# Tuning a minibinder against a WXG100 protein

The target is a Streptomyces protein from the WXG100 family of type VII secretion targets: GEKLLGEGIDYTTDKIGDGLDHVGAHKWADVVEDWGDGVASDLGATPGEQQLGETDEADELVHGNPSKIRESAKHLRDFHSAFDKVGQGLKKVDSSGWKGEGGDAFRKKFGVHPAKWTQASEACRSAAGALESYADTVKWAQGQAKEAVELYKKGVKASKEAFEAHKEKVESYKAKAKSGEDPGPEP

The starting design is a 64-residue minibinder with three helices: SIENMSAEELNALIIELFTAWYRKEGGDPDDPLPQRSAADIRELAKGFTKFELIILIRYFRSLL

Backbone model:
């Protein structure tokens, strides 16, 4: 789940980077790719998650910060909006009012770029959606871990109480047998 | 440096970069950018935030 989502984010941000490189926005492609690689690496390389009984903290059993994941998704939605707006705006520049051989040459070469901006925009939206779903999954899993901790604590408490009750019966039996009283049935 | 430019300065830079790109990719190197096309680009840029203007400037620079 977490590792697959991280790989999905890495793949999607690589696709965004490829689209941005194709339209010549290499620095922005690098920024988005570096961000995506960092998030994917953090999500996929999580050594030391603890087991039930080692900690009572749900976020030590299931790593992740839903709020930080959602903040990252917000950044991707900002990129989505900006890329979509630029792409739509560029379509308007190649209107038929630009006449002559210069206008024709420009439209032929420039006309392929709006679709590339839309592709990058859609990839940002898709990645943001994946991060939002992942944040919900982490929150749900941490809630399940919290419930498991509570059940484990109840089980440990019940076992301890039963052990102490049995121990008390054994001591009472021994004391009565030693004193010559009828100790009753053996515990 | 472009993060410190005003919106008016960024708009002027966009016109310069688009004109350079137009000439490079298909325009006549000796002809000015048609007045209609400059007006279209100017109108487009008026609707952009500073963040969007910077993205567009970097895009045009990467094409040159």
């Amino acid at each position: 789940g977490e590792k697959l989502l991280g790989e999905g984010i890495d793949y999607t941000t690589d696709k965004i980077g490829d689209g941005l490189d194709h339209v010549g926005a290499h620095k922005w492609a690098d920024v988005v790719e570096d961000w995506g690689d960092g998030v994917a690496s953090d999500l996929g390389a999580t050594p030391g998650e603890q087991q039930l009984g080692e900690t009572d903290e749900a976020d030590e059993l299931v790593h992740g910060n839903p709020s930080k994941i959602r903040e990252s998704a917000k950044h991707l939605r900002d990129f989505h909006s900006a890329f979509d707006k630029v792409g739509q705006g560029l379509k308007k520049v190649d209107s038929s009012g630009w006449k002559g051989e210069g206008g024709d040459a420009f439209r032929k070469k420039f006309g392929v770029h709006p679709a590339k901006w839309t592709q990058a925009s859609e990839a940002c939206r898709s990645a943001a959606g994946a991060l939002e779903s992942y944040a919900d999954t982490v929150k749900w899993a941490q809630g399940q871990a919290k419930e498991a901790v509570e059940l484990y604590k109840k089980g440990v408490k019940a076992s301890k109480e039963a052990f102490e009750a049995h121990k008390e019966k054994v001591e009472s039996y021994k004391a009565k047998a030693k004193s010559g009283e009828d100790p009753g049935p053996e515990p | 440096s472009i993060e410190n430019m005003s919106a008016e300065e960024l708009n002027a830079l966009i016109i310069e970069l688009f004109t350079a790109w137009y000439r490079k990719e298909g325009g006549d190197p000796d002809d000015p950018l048609p007045q209609r096309s400059a007006a279209d680009i100017r109108e487009l840029a008026k609707g952009f935030t500073k963040f969007e203007l910077i993205i567009l400037i970097r895009y045009f620079r990467s094409l040159l």

The site on the target is mostly helical. It offers aromatic side chains such as W28, F79, F106, F110 and W117, the smaller A82, V86 and G89, and the positively charged K85 and K109. A target loop adds V93, D94 and W98.

Every structure and outcome here is computed, with binding judged from predicted complexes rather than measured. Each candidate is built on the best design so far, called the template, and compared with it.

## Helix 2 and the target loop

The binder's R36, in helix 2, has no steady contact with the target. Is R36L positive, negative or null for affinity? Strongly negative, the prediction says, so the template stays.

The candidate has no reliable bound structure, and lost contacts cannot explain why. Perhaps trading a charged side chain for a greasy one disturbs the binder itself.

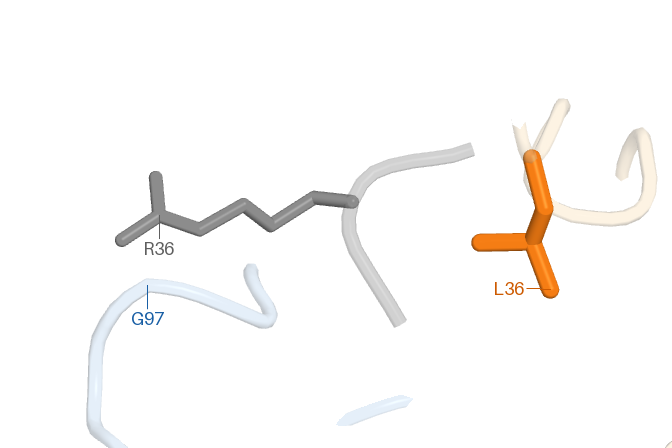
R36L laid onto the template's pose near target G97, with the old side chain in gray, the new one in orange and the target in blue. Throughout, dashed lines are the polar contacts of just the one model drawn; the text follows the consensus of the predictions, so the two can differ.

A turn along the helix, the binder's D40 only grazes target V93. Does D40Q help, hurt or do neither? It helps predicted binding, and Q40 joins the template.

The glutamine makes a hydrogen bond to the backbone of target D94, although binder I41 and Y59 lose their respective contacts with target V23's neighbourhood in part: I41 leaves V93 and Y59 leaves V23. A longer, neutral side chain probably reaches the loop more easily, and it can donate a hydrogen bond where aspartate cannot.

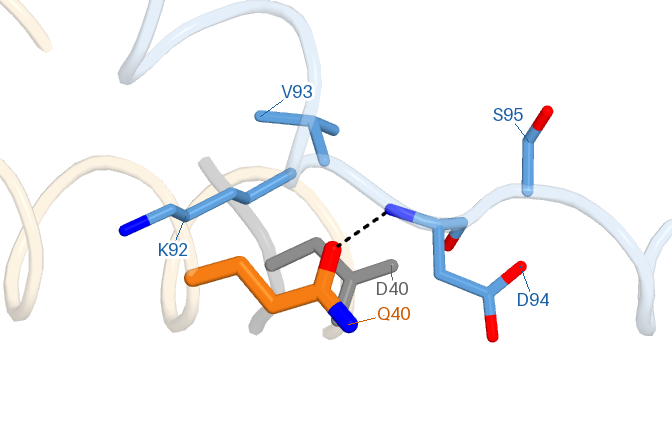
D40Q beside target K92, V93, D94 and S95.

## Helix 3 and the turn leading into it

The backbone of binder G47 forms a hydrogen bond with target K85, while binder F51 rests against target D78, F79 and A82. Would G47Y with F51Y hurt the binder's grip? Yes, it is expected to weaken binding greatly, and neither substitution is kept.

No convincing complex emerges. Glycine may allow a backbone shape needed at the end of helix 2, or the added hydroxyl at 51 may be hard to bury. Either could be responsible.

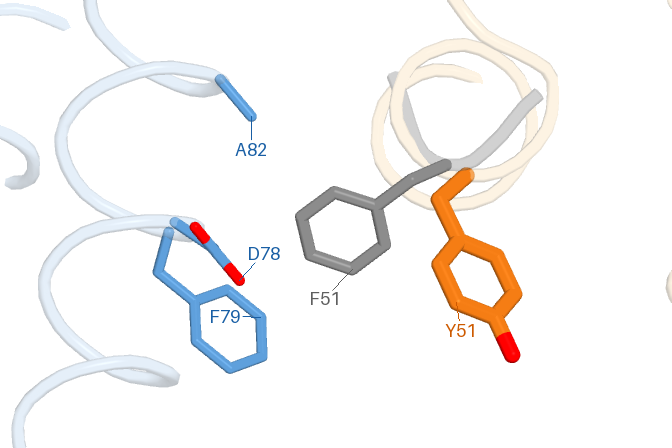
F51Y laid onto the template's pose, with target D78, F79 and A82.

In the loop between helices 2 and 3, binder F48 lies against target K85 and V86, while binder I54 has no consistent partner on the target. What happens if we go with F48N and I54V? Predicted binding gets much weaker, so the template stands.

The binder's placement becomes uncertain. Losing the phenyl ring is a plausible cause, but valine is also a poorer helix former than isoleucine, and this pair cannot separate the effects.

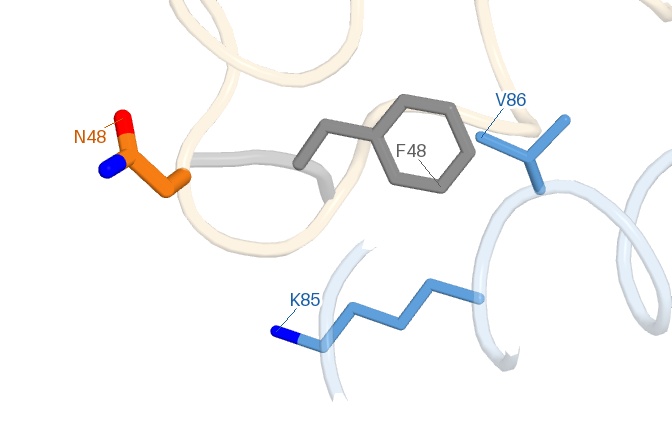
F48N beside target K85 and V86.

Binder F51 covers target D78, F79 and A82 from the start of helix 3. Does the F51A candidate bind less well than the template? Yes, far less well in the prediction, and F51 stays.

There is no dependable pose to inspect, but this time the substitution stands alone. A methyl group presumably cannot fill the space that the ring occupies against the target helix.

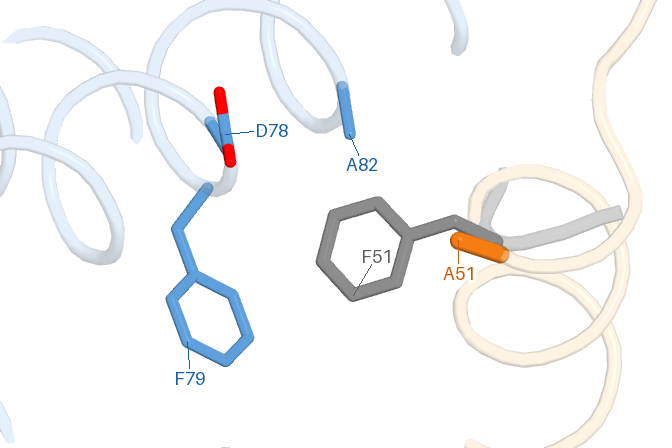
F51A overlaid on the template's pose, next to target D78, F79 and A82.

F48Q replaces the binder ring that touches target K85 and V86. If the budget covers only candidates that improve binding, does it qualify? It doesn't, because computed binding falls sharply.

The model again fails to settle on a complex. Both amides tried at 48 fare badly, here without a second substitution, which suggests that the target's valine and the hydrocarbon stem of its lysine need a nonpolar partner.

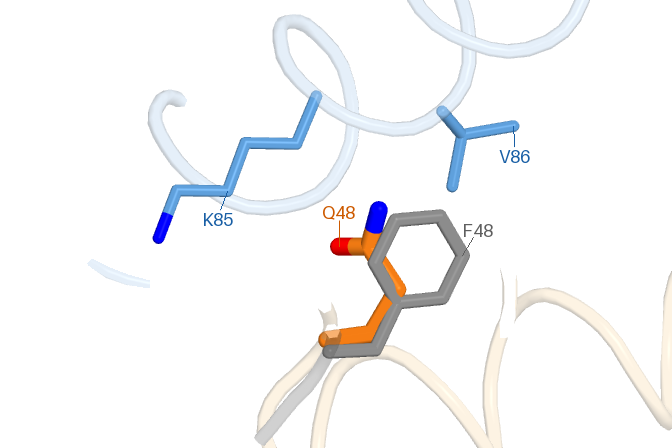
F48Q beside target K85 and V86.

Farther along helix 3, binder R58 leans on target W28. Is R58F positive, negative or null for predicted affinity? Negative, most likely, so the arginine remains.

F58 contacts target K27 and W28, and binder F51 also picks up W28. These gains do not explain the decline. One possibility is that this edge of the interface is too exposed to reward a hydrophobic ring.

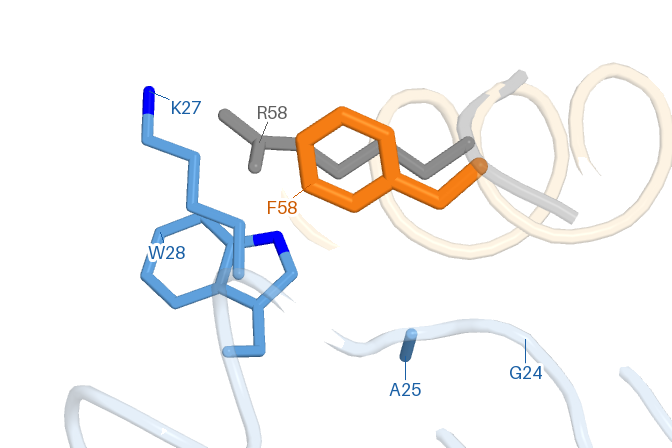
R58F with target G24, A25, K27 and W28, the old binder laid onto the new pose.

## Helices 1 and 2, from target G89 to F110

Binder P34 touches target W98 in the starting design but has no steady contact in the current template. Does P34F help, hurt or do neither? It helps a great deal in the prediction, and F34 is carried forward.

The new ring packs against target W98 and F106. Elsewhere, binder F18 gains target F110, binder I41 regains target V93, and binder L44 reaches target L90. Phenylalanine probably completes an aromatic cluster across the interface, and removing proline may also let helix 2 sit better.

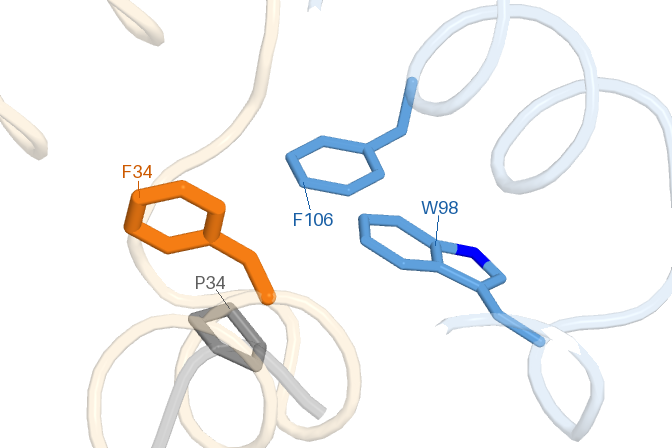
P34F with target W98 and F106.

Binder L44 now sits on target G89 and L90, while binder R58 has no stable contact in this template. Would L44I with R58P hurt the grip? Yes, modelled binding weakens, and the pair is dropped.

The binder shifts, with I44 against target G89, K92 and V93, and P58 against target K27 and W28. Binder E25 loses its salt bridge to target K109. Proline is a natural suspect because it interrupts a helix's backbone hydrogen bonds, though it is not tested alone.

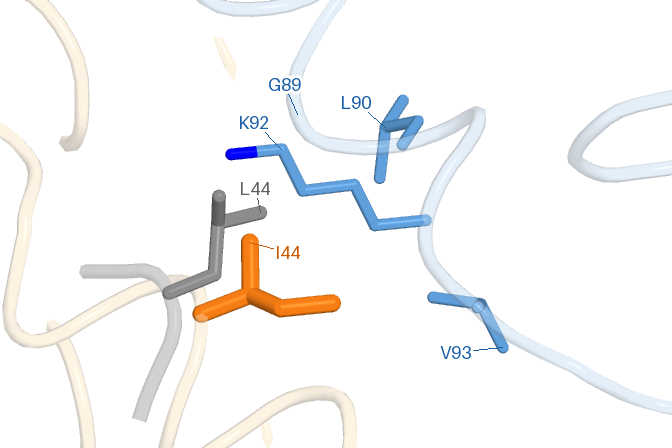
L44I among target G89, L90, K92 and V93.

On helix 1, binder W21 presses against target K109 and F110. What happens to binding with W21V? It is predicted to get weaker, so the template keeps its tryptophan.

V21 touches target F106 instead, and the pose moves. Binder F18 gains target W98, but helix 3 gives up some packing on target A82, V86 and W117. Valine seems too small to span the same surface, and the resulting adjustment may cost contacts far from the substitution.

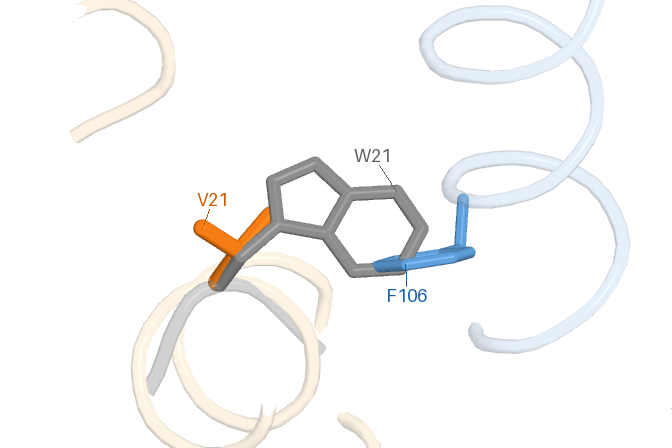
W21V near target F106, the old binder laid onto the new pose.

## The charged side chains of helices 1 and 3

Binder E52 nestles against target A82, K85 and V86 and forms a salt bridge with that lysine. Does the E52R candidate bind less well than the template? Yes, it is predicted to bind far less well, and is set aside.

No trustworthy bound arrangement appears. Reversing the charge probably turns attraction to K85 into repulsion, while also forcing a larger side chain into a snug spot.

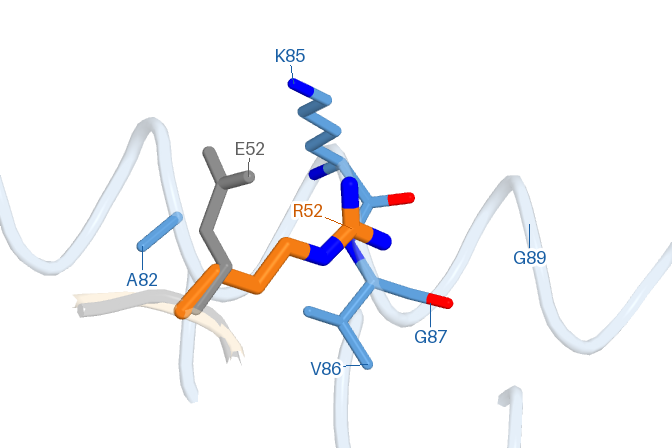
E52R laid onto the template's pose, with target A82, K85, V86, G87 and G89.

Binder R58 still lacks a steady target partner. With room only for improvements, does R58N earn a place? It doesn't, as predicted binding goes down.

N58 touches target W28 and binder F60 gains target F110, but binder E25, E52 and I55 each lose some packing. Every replacement tried at 58 touches W28 without giving a better candidate, so that contact is evidently not enough. Arginine may simply suit an exposed helical position better.

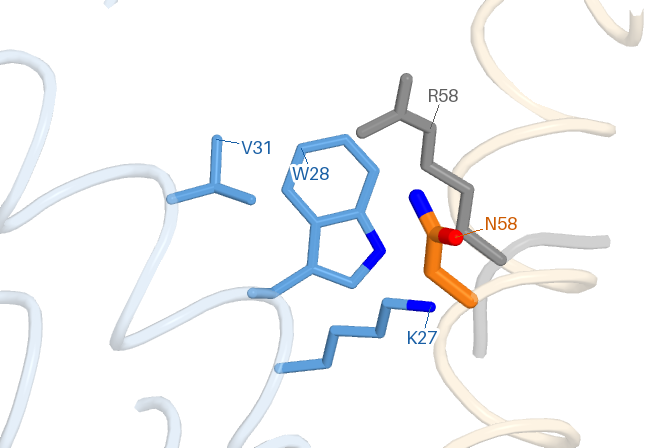
R58N near target K27, W28 and V31.

Binder E25 holds target K109 through packing, a backbone hydrogen bond and a salt bridge, while binder E52 pairs with target K85. Is E25S with E52N positive, negative or null for affinity? Strongly negative, according to the prediction, and both glutamates stay.

The candidate cannot be placed on the target with confidence. Removing the negative partners of both lysines is the likely cause, although the share due to each substitution is unknown.

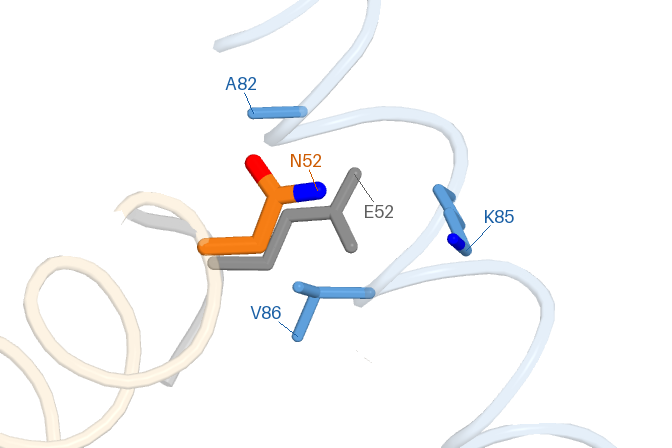
E52N overlaid on the template's pose, beside target A82, K85 and V86.

E25M changes only the binder glutamate that pairs with target K109. Does it help, hurt or do neither? It hurts computed binding badly, and the template is unchanged.

M25 merely brushes target A105. The binder shifts and finds other contacts, including target W98 and G102, but its F18 and W21 both leave target F110, and W21 also leaves K109. Methionine has length but no charge, so the salt bridge probably helps hold helix 1 in register.

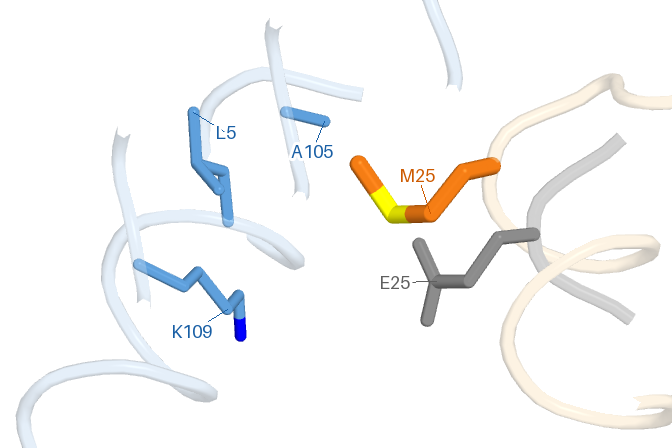
E25M with target L5, A105 and K109.

## Packing against the target's helices

Binder L44 contacts target G89 and L90, while its neighbor A45 has no regular target contact. Would L44I with A45I hurt the binder's grip? No, it is predicted to improve it, and both substitutions enter the template.

I44 lies against target G89 and K92, and I45 still makes no steady contact. Binder I55 gains target V86 as binder L56 loses target W117. The branching of I44 may fit this surface better, or I45 may adjust the binder's own packing, but neither is isolated. The result does strengthen the suspicion that proline caused the earlier decline with L44I and R58P.

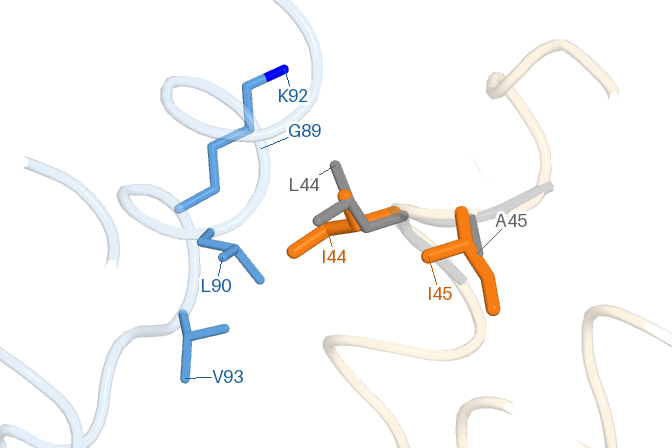
L44I and A45I with target G89, L90, K92 and V93.

Binder W21 now spans target F106, K109 and F110, and binder E52 keeps its packing and salt bridge around target K85. What happens if we go with W21V and E52A? Expected binding gets much weaker, so neither is adopted.

The prediction yields no reliable complex. W21V is already unfavorable alone on an earlier template, and removing the salt bridge plausibly adds to the damage.

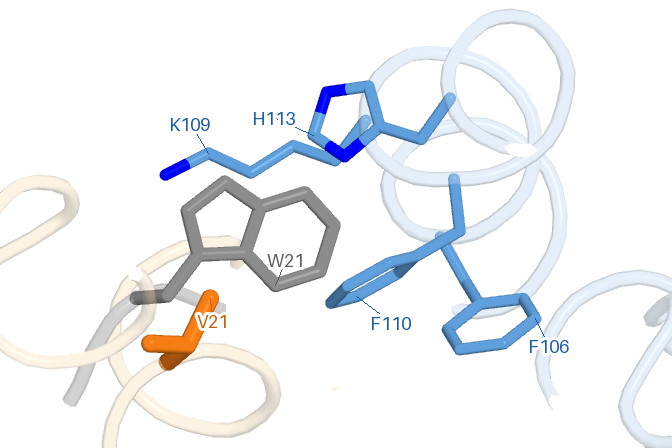
W21V beside target F106, K109, F110 and H113.

## What this target wants from a binder

The best design overall carries P34F, D40Q, L44I and A45I. It has a confidently modelled interface and ranks far above the start in predicted binding: SIENMSAEELNALIIELFTAWYRKEGGDPDDPLFQRSAAQIREIIKGFTKFELIILIRYFRSLL

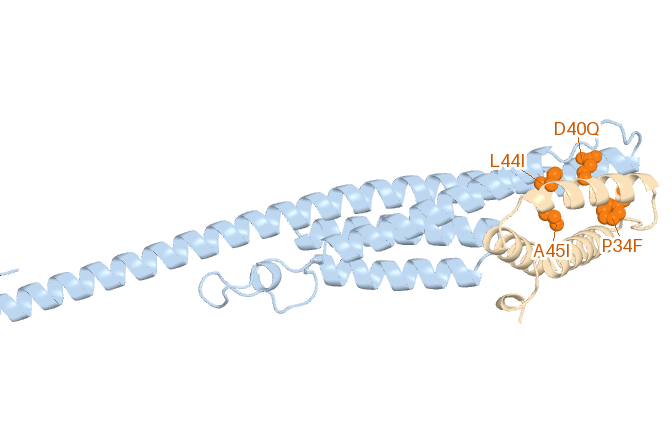
The whole final complex, with the target in pale blue, the binder in pale orange and side chains that differ from the start as orange spheres.

The predictions favor large aromatic side chains at binder positions 21, 34, 48 and 51. W21 and F34 meet the target patch formed by W98, F106 and F110, while F48 covers target K85 and V86, and F51 meets target W28, F79 and A82. Binder F18, Y22, I55 and Y59 add packing, though no candidate tests them.

They also favor glutamates at binder positions 25 and 52, opposite target K109 and K85, and a neutral hydrogen-bonding glutamine at 40 that reaches the backbone of target D94. Isoleucines at 44 and 45 are favored as a pair.

The substitutions to avoid, on this computed evidence, are those that shrink the aromatic anchors, make them polar, or remove or reverse the glutamates' charge. Proline within helix 3 also looks risky. Binder R36 and R58 fare better than every replacement tried, so a residue with little target contact is not necessarily free to change.